A nanobody against a Spiroplasma GGDEF domain-containing protein

An arginine on a helix of the target, a GGDEF domain-containing protein from Spiroplasma, is the most distinctive residue of this site. The binder, a nanobody, meets it with backbone atoms of its CDR3 loop, which also runs along a nearby target strand.

Target sequence: MMDNNTLLLIDKNYRGNLNVSLLVIRKIVSYALRDMTEQFFADQIKCRIYEDNFLHIFVSGKVLQAENLPVLAQELYDAIKKELDYTLKIKPKNININFHH

Starting nanobody: QVQLVESGGGVVQAGGSLRLSCAASGSIFVIFRMAWYRQAPGNVRRLVAAINAGGGSTNYEDSVRGRFTISRDNAENTVSLQMNSLKPEDTAIYYCNVAYLSEDSENIYNSWGQGTQVTVSS

Here is the predicted structure of the unmutated complex.
Amino acid sequence: MMDNNTLLLIDKNYRGNLNVSLLVIRKIVSYALRDMTEQFFADQIKCRIYEDNFLHIFVSGKVLQAENLPVLAQELYDAIKKELDYTLKIKPKNININFHH
Amino acid sequence: QVQLVESGGGVVQAGGSLRLSCAASGSIFVIFRMAWYRQAPGNVRRLVAAINAGGGSTNYEDSVRGRFTISRDNAENTVSLQMNSLKPEDTAIYYCNVAYLSEDSENIYNSWGQGTQVTVSS
């Protein structure tokens, strides 16, 4: 069971904090991956906030063709990073991609 | 969770057409792949057609290529299968399948419709 109410601090000033929930972050990551297609079929998307406000992202899925896994991994990484930067101006601490089959 | 409502099956003469439709409803954040499978009596369920989230990539079983067209409407969370030039060997129960992510889960789930009978008579 995932805690959608866990918050990531994304901006801080003298008037207060701007936080975003893990639910929102997971939605953004899911949108980044929605058209990742013929070579990769995602079956799990996890987002975690660890101590010191570190965002970690874990994606796993099936690979239909084993050719060019490093290229596919880079495409997935770039898609997630780009979407988070575009929407929230944040960088995750780590994006972990797990291929199976 | 997610419910799939299939419609459009029935009995048709060889050479005829049918359009199957499947609407997904429920607690859905993202629907990724949508697909149609079919199962004839005594056989395993086999993929007929699949379409990705953006609609730009489709995949068809060889025996239906050129006769069947899969499409989706993301605003309505609906996938359709236009079946033309139907043959008796197309007779089967047709199942809608979607891969989806709900707001309260980290897992992408596969959900199946109840199936709709298509019967093509000579």

Numbering is sequential along each chain, not by an antibody scheme. All structures and outcomes here come from computation, not measurement, and real binding may differ.

The arginine is the target's Arg26, hydrogen bonded to the backbone at binder Glu103 and Ser105. Binder Glu106 and Ile108 pair with the target strand at Ile45 and Asp43. In CDR1, Phe29 and Arg33 rest against the target's Lys27 and Phe41, while CDR2 reaches its Arg34, Thr37 and Glu38. Each trial edits the nanobody, beginning from the running best, which at first is this design.

The first trial, I108D, is predicted to be harmful. Ile108 in CDR3 lies against the target's Ala42, Asp43 and Ile45, and with aspartate there the model cannot place the binder reliably. A carboxylate probably suits neither the nonpolar side chains nor the negative charge of Asp43.

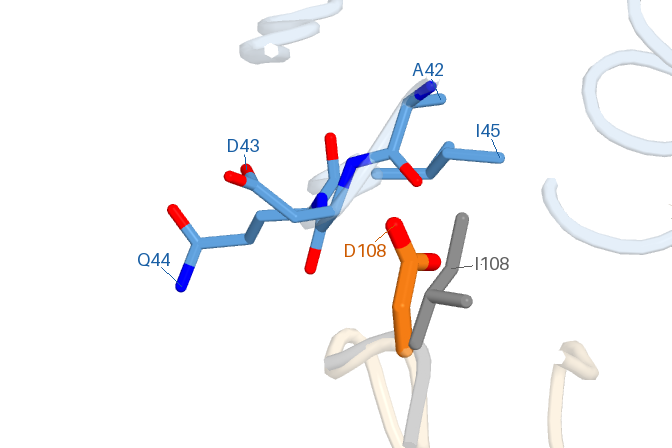
I108D overlaid on the earlier pose near target Ala42, Asp43 and Ile45, with the old side chain gray, the new one orange and the target blue. Only one of the repeated predictions is pictured each time, with dashes for its possible hydrogen bonds; a bond that most other predictions lack is treated as absent in the text.

S105D is computed to be unfavorable. The hydrogen bond from Ser105 to the target's Arg26 uses the binder's backbone, so aspartate could in principle keep it, yet the variant has no dependable placement. Serine may help shape the loop, and a nearby arginine does not guarantee that an acid will fit.

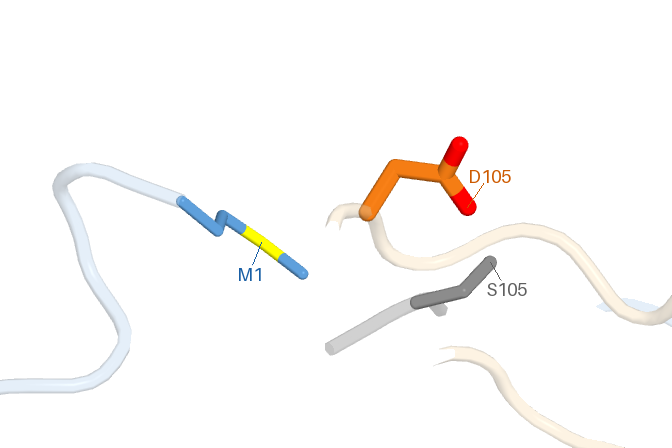
S105D beside target Met1.

F32E, in CDR1, is predicted to be harmful. Phe32 only grazes the target's Ser30, Arg34 and Ile45, but with glutamate the docking becomes uncertain. The ring may cover a partly nonpolar hollow where a charge would lose contact with water.

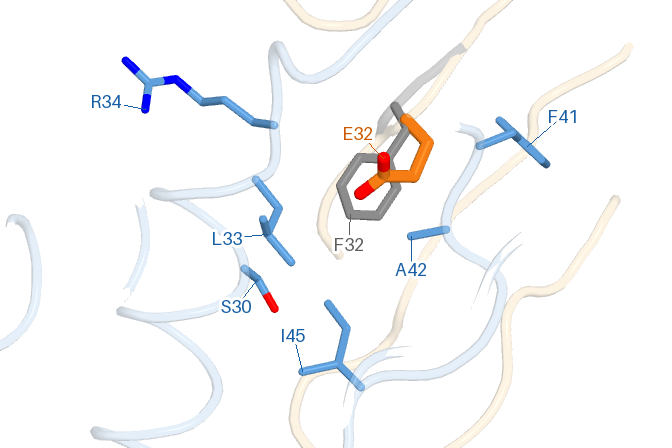
F32E overlaid on the earlier pose near target Ser30, Leu33, Arg34 and Ile45.

For N52G in CDR2, the result is computed to be unfavorable. Asn52 leans on the target's Thr37, and the glycine variant finds no convincing position. Losing the side chain presumably removes that support and may loosen the loop.

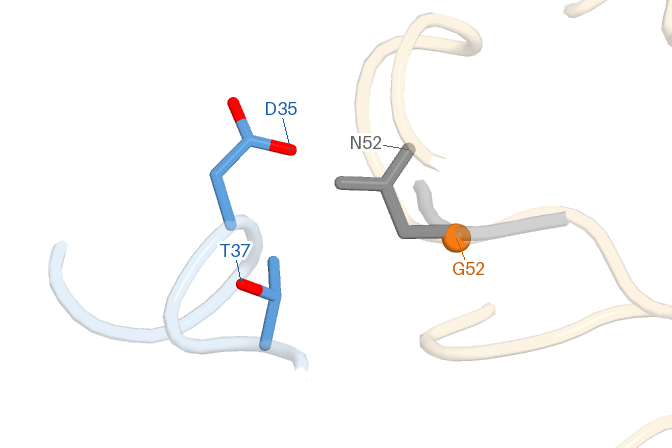
N52G overlaid on the earlier pose near target Asp35 and Thr37.

A99R, in CDR3, is predicted to be helpful. Ala99 has no lasting contact with the target, whereas arginine lies against the target's Phe41 and hydrogen bonds to the backbone of Ala42. Its length and its flat, hydrogen-donating tip seem well matched to an aromatic ring beside a backbone carbonyl. The running best now includes Arg99.

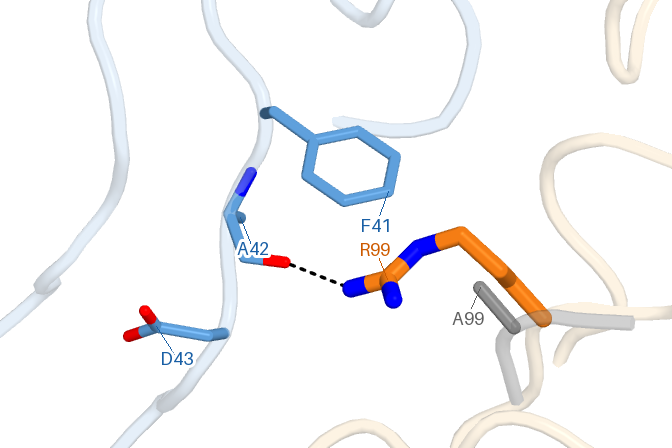
A99R with target Phe41, Ala42 and Asp43.

Together, the CDR3 edits S102T, E106D and N107R are computed to be strongly favorable. Ser102 only brushes the target's Arg26, while Thr102 hydrogen bonds to it through the backbone. Asp106 keeps glutamate's backbone pairing with target Ile45, its salt bridge with Arg48 and its contact with Lys46, and trades Met2 for Gln44. Arg107 gives up asparagine's hydrogen bond to Gln44 and just skims Asp43.

Elsewhere, binder Glu103 gains contact with target Leu23, and binder Arg99 loses its packing against Phe41. The loop may sit better as a whole, but no single edit can be credited. All three pass into the running best.

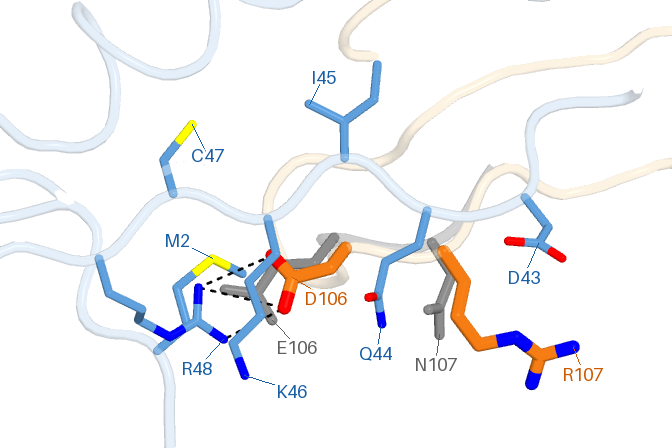
E106D and N107R along the target strand from Asp43 to Arg48.

The combination of F29I, N52K and D106Y is predicted to be very harmful. Beforehand, Phe29 covers the target's Leu23, Arg26 and Lys27, Asn52 lightly touches Asp35, and Asp106 forms the salt bridge with Arg48. Afterward, no trustworthy complex emerges. Losing the ring at 29 or the charge at 106 could matter, but the trial cannot separate the causes.

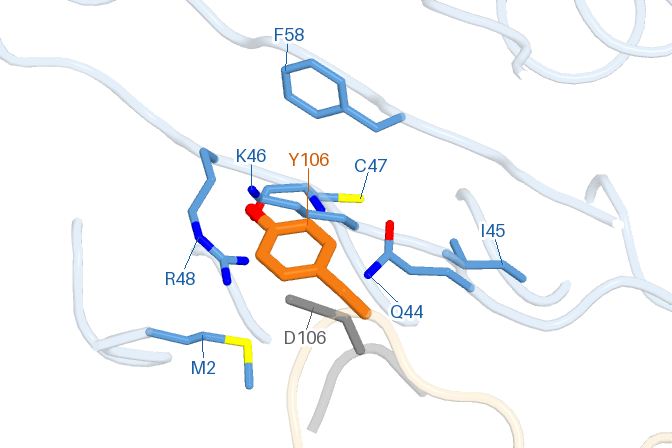
D106Y overlaid on the earlier pose near target Gln44, Ile45, Lys46 and Arg48.

F32M, D106E and I108Y are jointly computed to be highly unfavorable, leaving the binder's position unresolved. In the running best, Phe32 sits firmly against the target's Ser30, Arg34, Thr37 and Ile45, while Asp106 and Ile108 hold the strand. Glutamate at 106 works in the starting pose, so suspicion falls more on the flexible methionine or the bulky tyrosine, though neither is tested alone.

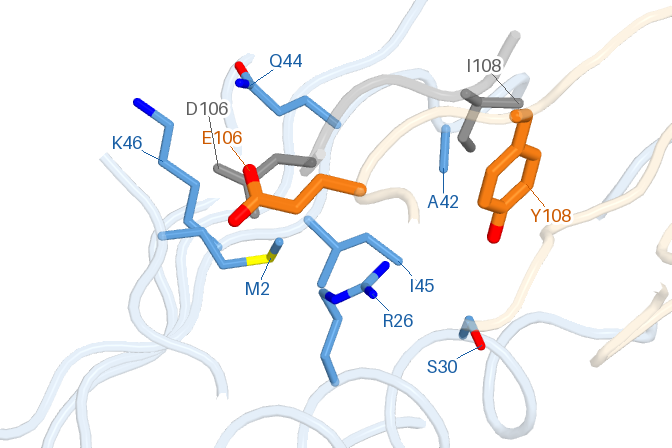
D106E and I108Y near target Arg26, Ala42, Gln44, Ile45 and Lys46.

L101G, in CDR3, is predicted to be severely harmful. Leu101 makes only glancing contact with the target's Arg26 and Ser30, yet without it the model cannot settle on a complex. Those contacts do not explain so large an effect. Leucine may brace the loop, which glycine would make more flexible.

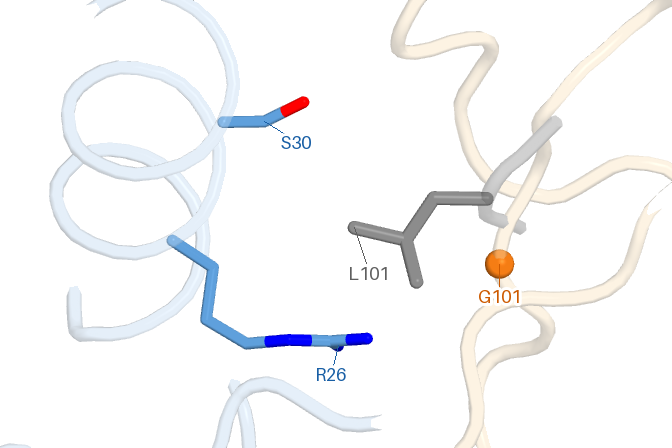
L101G with target Arg26 and Ser30.

F29A is computed to be very unfavorable. Phe29 spreads over the target's Leu23 and the long side chains of Arg26 and Lys27, with a backbone hydrogen bond to Lys27. The alanine variant docks unreliably, probably because a methyl group covers so little of that helix face.

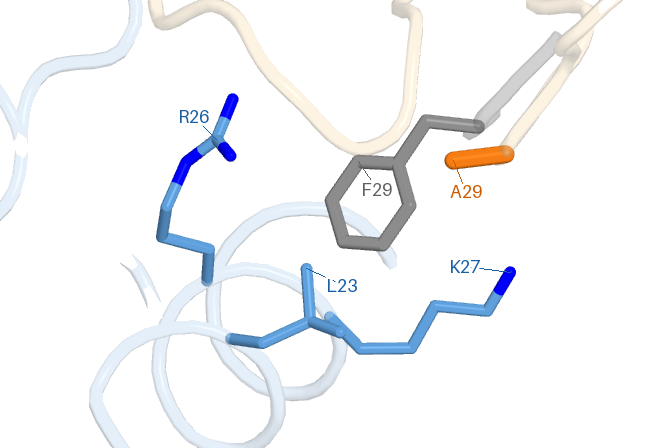
F29A overlaid on the earlier pose near target Leu23, Arg26 and Lys27.

A53G, in CDR2, is predicted to be helpful. Ala53 presses against the target's Arg34, which glycine only brushes, and binder Phe32 gains contact with target Leu33. Removing the methyl group may let the neighboring CDR1 settle closer to the helix. Gly53 joins the running best.

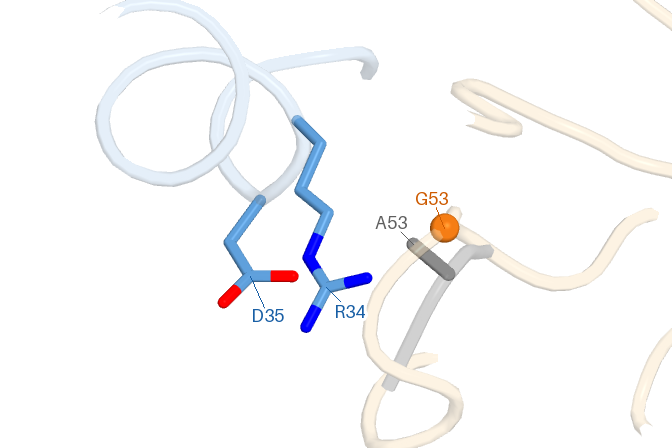
A53G with target Arg34 and Asp35.

Combining G54V, L101F and D106G is computed to be strongly unfavorable. Gly54 hydrogen bonds through its backbone to the target's Asp35, Leu101 lies lightly by Arg26 and Ser30, and Asp106 holds the strand and Arg48. The variant has no credible docking. Valine may restrict the CDR2 backbone, phenylalanine may crowd, and glycine cannot form a salt bridge, but their shares are unknown.

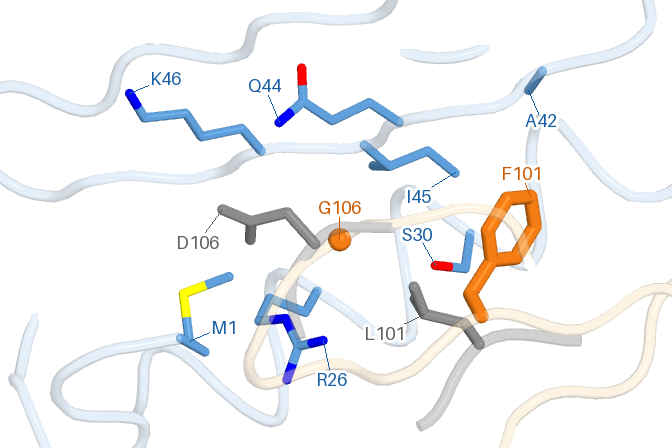
D106G and L101F overlaid on the earlier pose near target Arg26, Ser30, Ile45 and Lys46.

On its own, D106W is predicted to be very harmful. Asp106 nestles against the target's Gln44, Ile45 and Lys46 and pairs with the charge of Arg48, whereas tryptophan leaves the placement in doubt. A large neutral ring cannot replace the salt bridge and may disturb the strand pairing. An acid appears to suit this position, in keeping with the tyrosine and glycine trials.

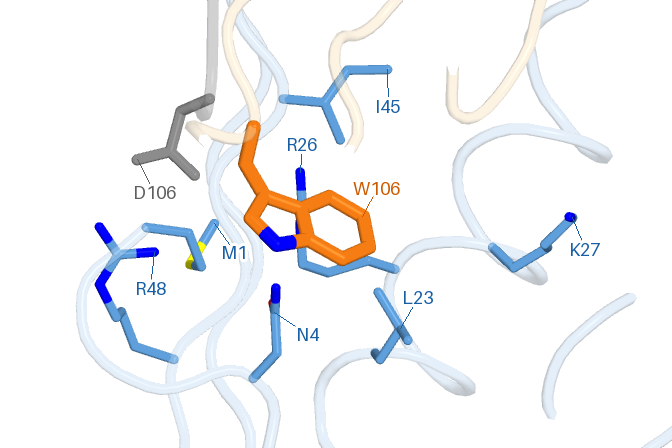
D106W overlaid on the earlier pose near target Arg26, Ile45 and Arg48.

With I108K, the outcome is computed to be highly unfavorable. Ile108 fits against the target's Ala42, Asp43 and Ile45 and pairs with the Asp43 backbone. Lysine might be expected to attract Asp43, but no stable arrangement is found. Since both charges fare poorly here, nonpolar packing is probably what counts.

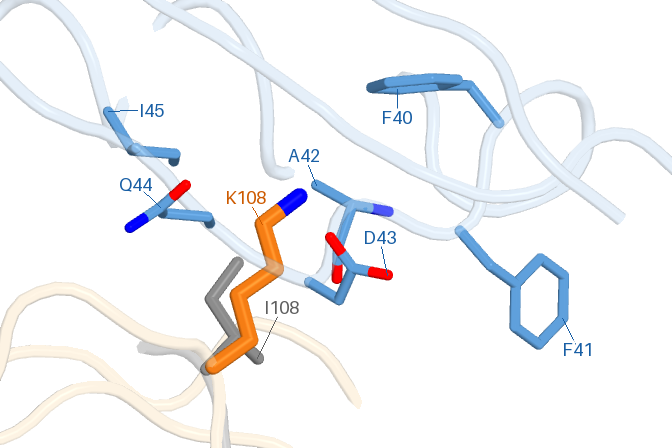
I108K overlaid on the earlier pose near target Ala42, Asp43 and Ile45.

F29M is predicted to be harmful. Methionine still reaches the target's Leu23 and Lys27, but it touches Val24 in place of Arg26, and the binder adopts a different pose. A flexible nonpolar chain seems to preserve some packing, more than alanine can, without fixing the orientation as the ring does.

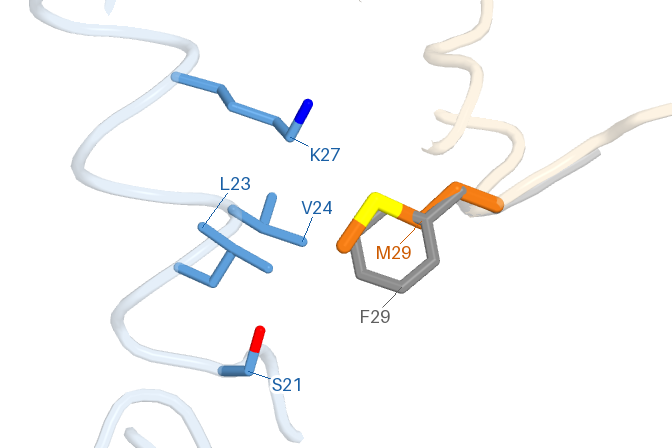
F29M near target Leu23, Val24 and Lys27, with the old binder overlaid on the new pose.

As a set, V30L, S105A and I108L are computed to be very unfavorable. Binder Val30 rests on the target's Ser30 and Tyr31, Ser105 bonds to Arg26, and Ile108 lies along the strand. Each substitution looks mild, yet together they leave no well-defined complex. Altered branching or the missing hydroxyl may be responsible, though the contacts do not say which.

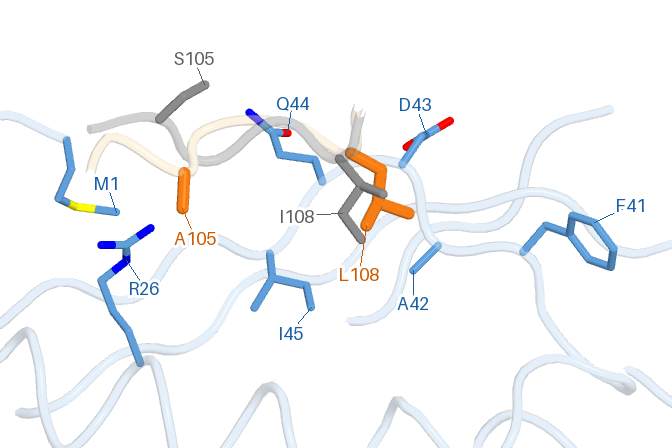
I108L and S105A overlaid on the earlier pose near target Arg26, Ala42, Asp43 and Ile45.

R99M is predicted to be severely harmful. In the running best, Arg99 again lies against the target's Phe41 and hydrogen bonds to the Ala42 backbone. With methionine the binder takes another pose, and this residue meets target Tyr86 instead. Like alanine, methionine has no side-chain donor, which suggests that arginine's polar tip matters as well as its length.

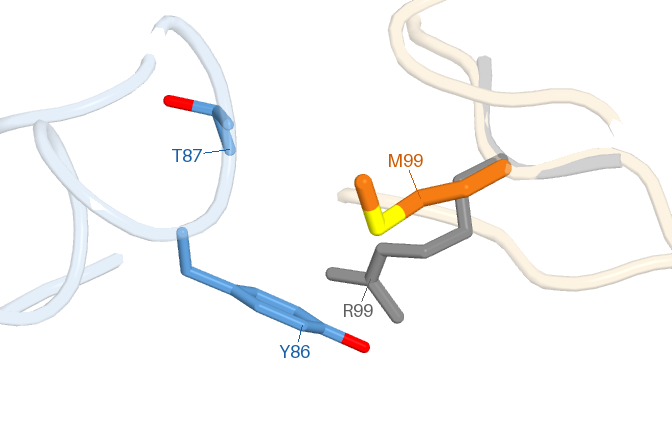
R99M near target Tyr86 and Thr87, with the old binder overlaid on the new pose.

The best design overall is the running best after A53G, which also carries A99R, S102T, E106D and N107R. It is predicted to be a large improvement on the start, with a confidently modelled interface.

Final nanobody: QVQLVESGGGVVQAGGSLRLSCAASGSIFVIFRMAWYRQAPGNVRRLVAAINGGGGSTNYEDSVRGRFTISRDNAENTVSLQMNSLKPEDTAIYYCNVRYLTEDSDRIYNSWGQGTQVTVSS

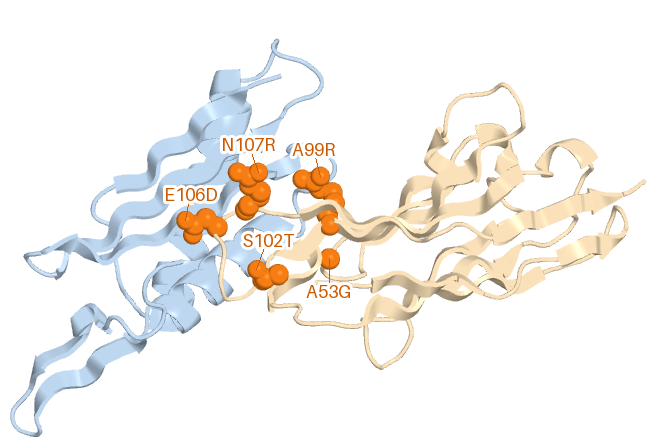
The final complex, with the target pale blue, the binder pale orange and the side chains that differ from the start as orange spheres.

The predictions favor a CDR3 that pairs with the target's strand while presenting backbone at 102, 103 and 105 to its Arg26. Along the strand, they favor an acid at binder position 106 for Arg48, isoleucine at 108 against Ala42 and Ile45, and arginine at 99 for Phe41 and the Ala42 backbone. Thr102, Asp106 and Arg107 are supported as a group, and Leu101 and Ser105 appear worth keeping. On the target's helix, the preference is for phenylalanine at binder position 29 over Leu23, Arg26 and Lys27, and at 32 by Ser30, Leu33 and Arg34. In CDR2, glycine is favored over alanine at 53, and asparagine over glycine at 52.

The predictions weigh against either charge at 108, an acid at 32 or 105, a bulky ring at 106, alanine or methionine at 29 or 99, and glycine at 101. They also counsel care with residues that hardly touch the target, since these may hold the binding loops in shape.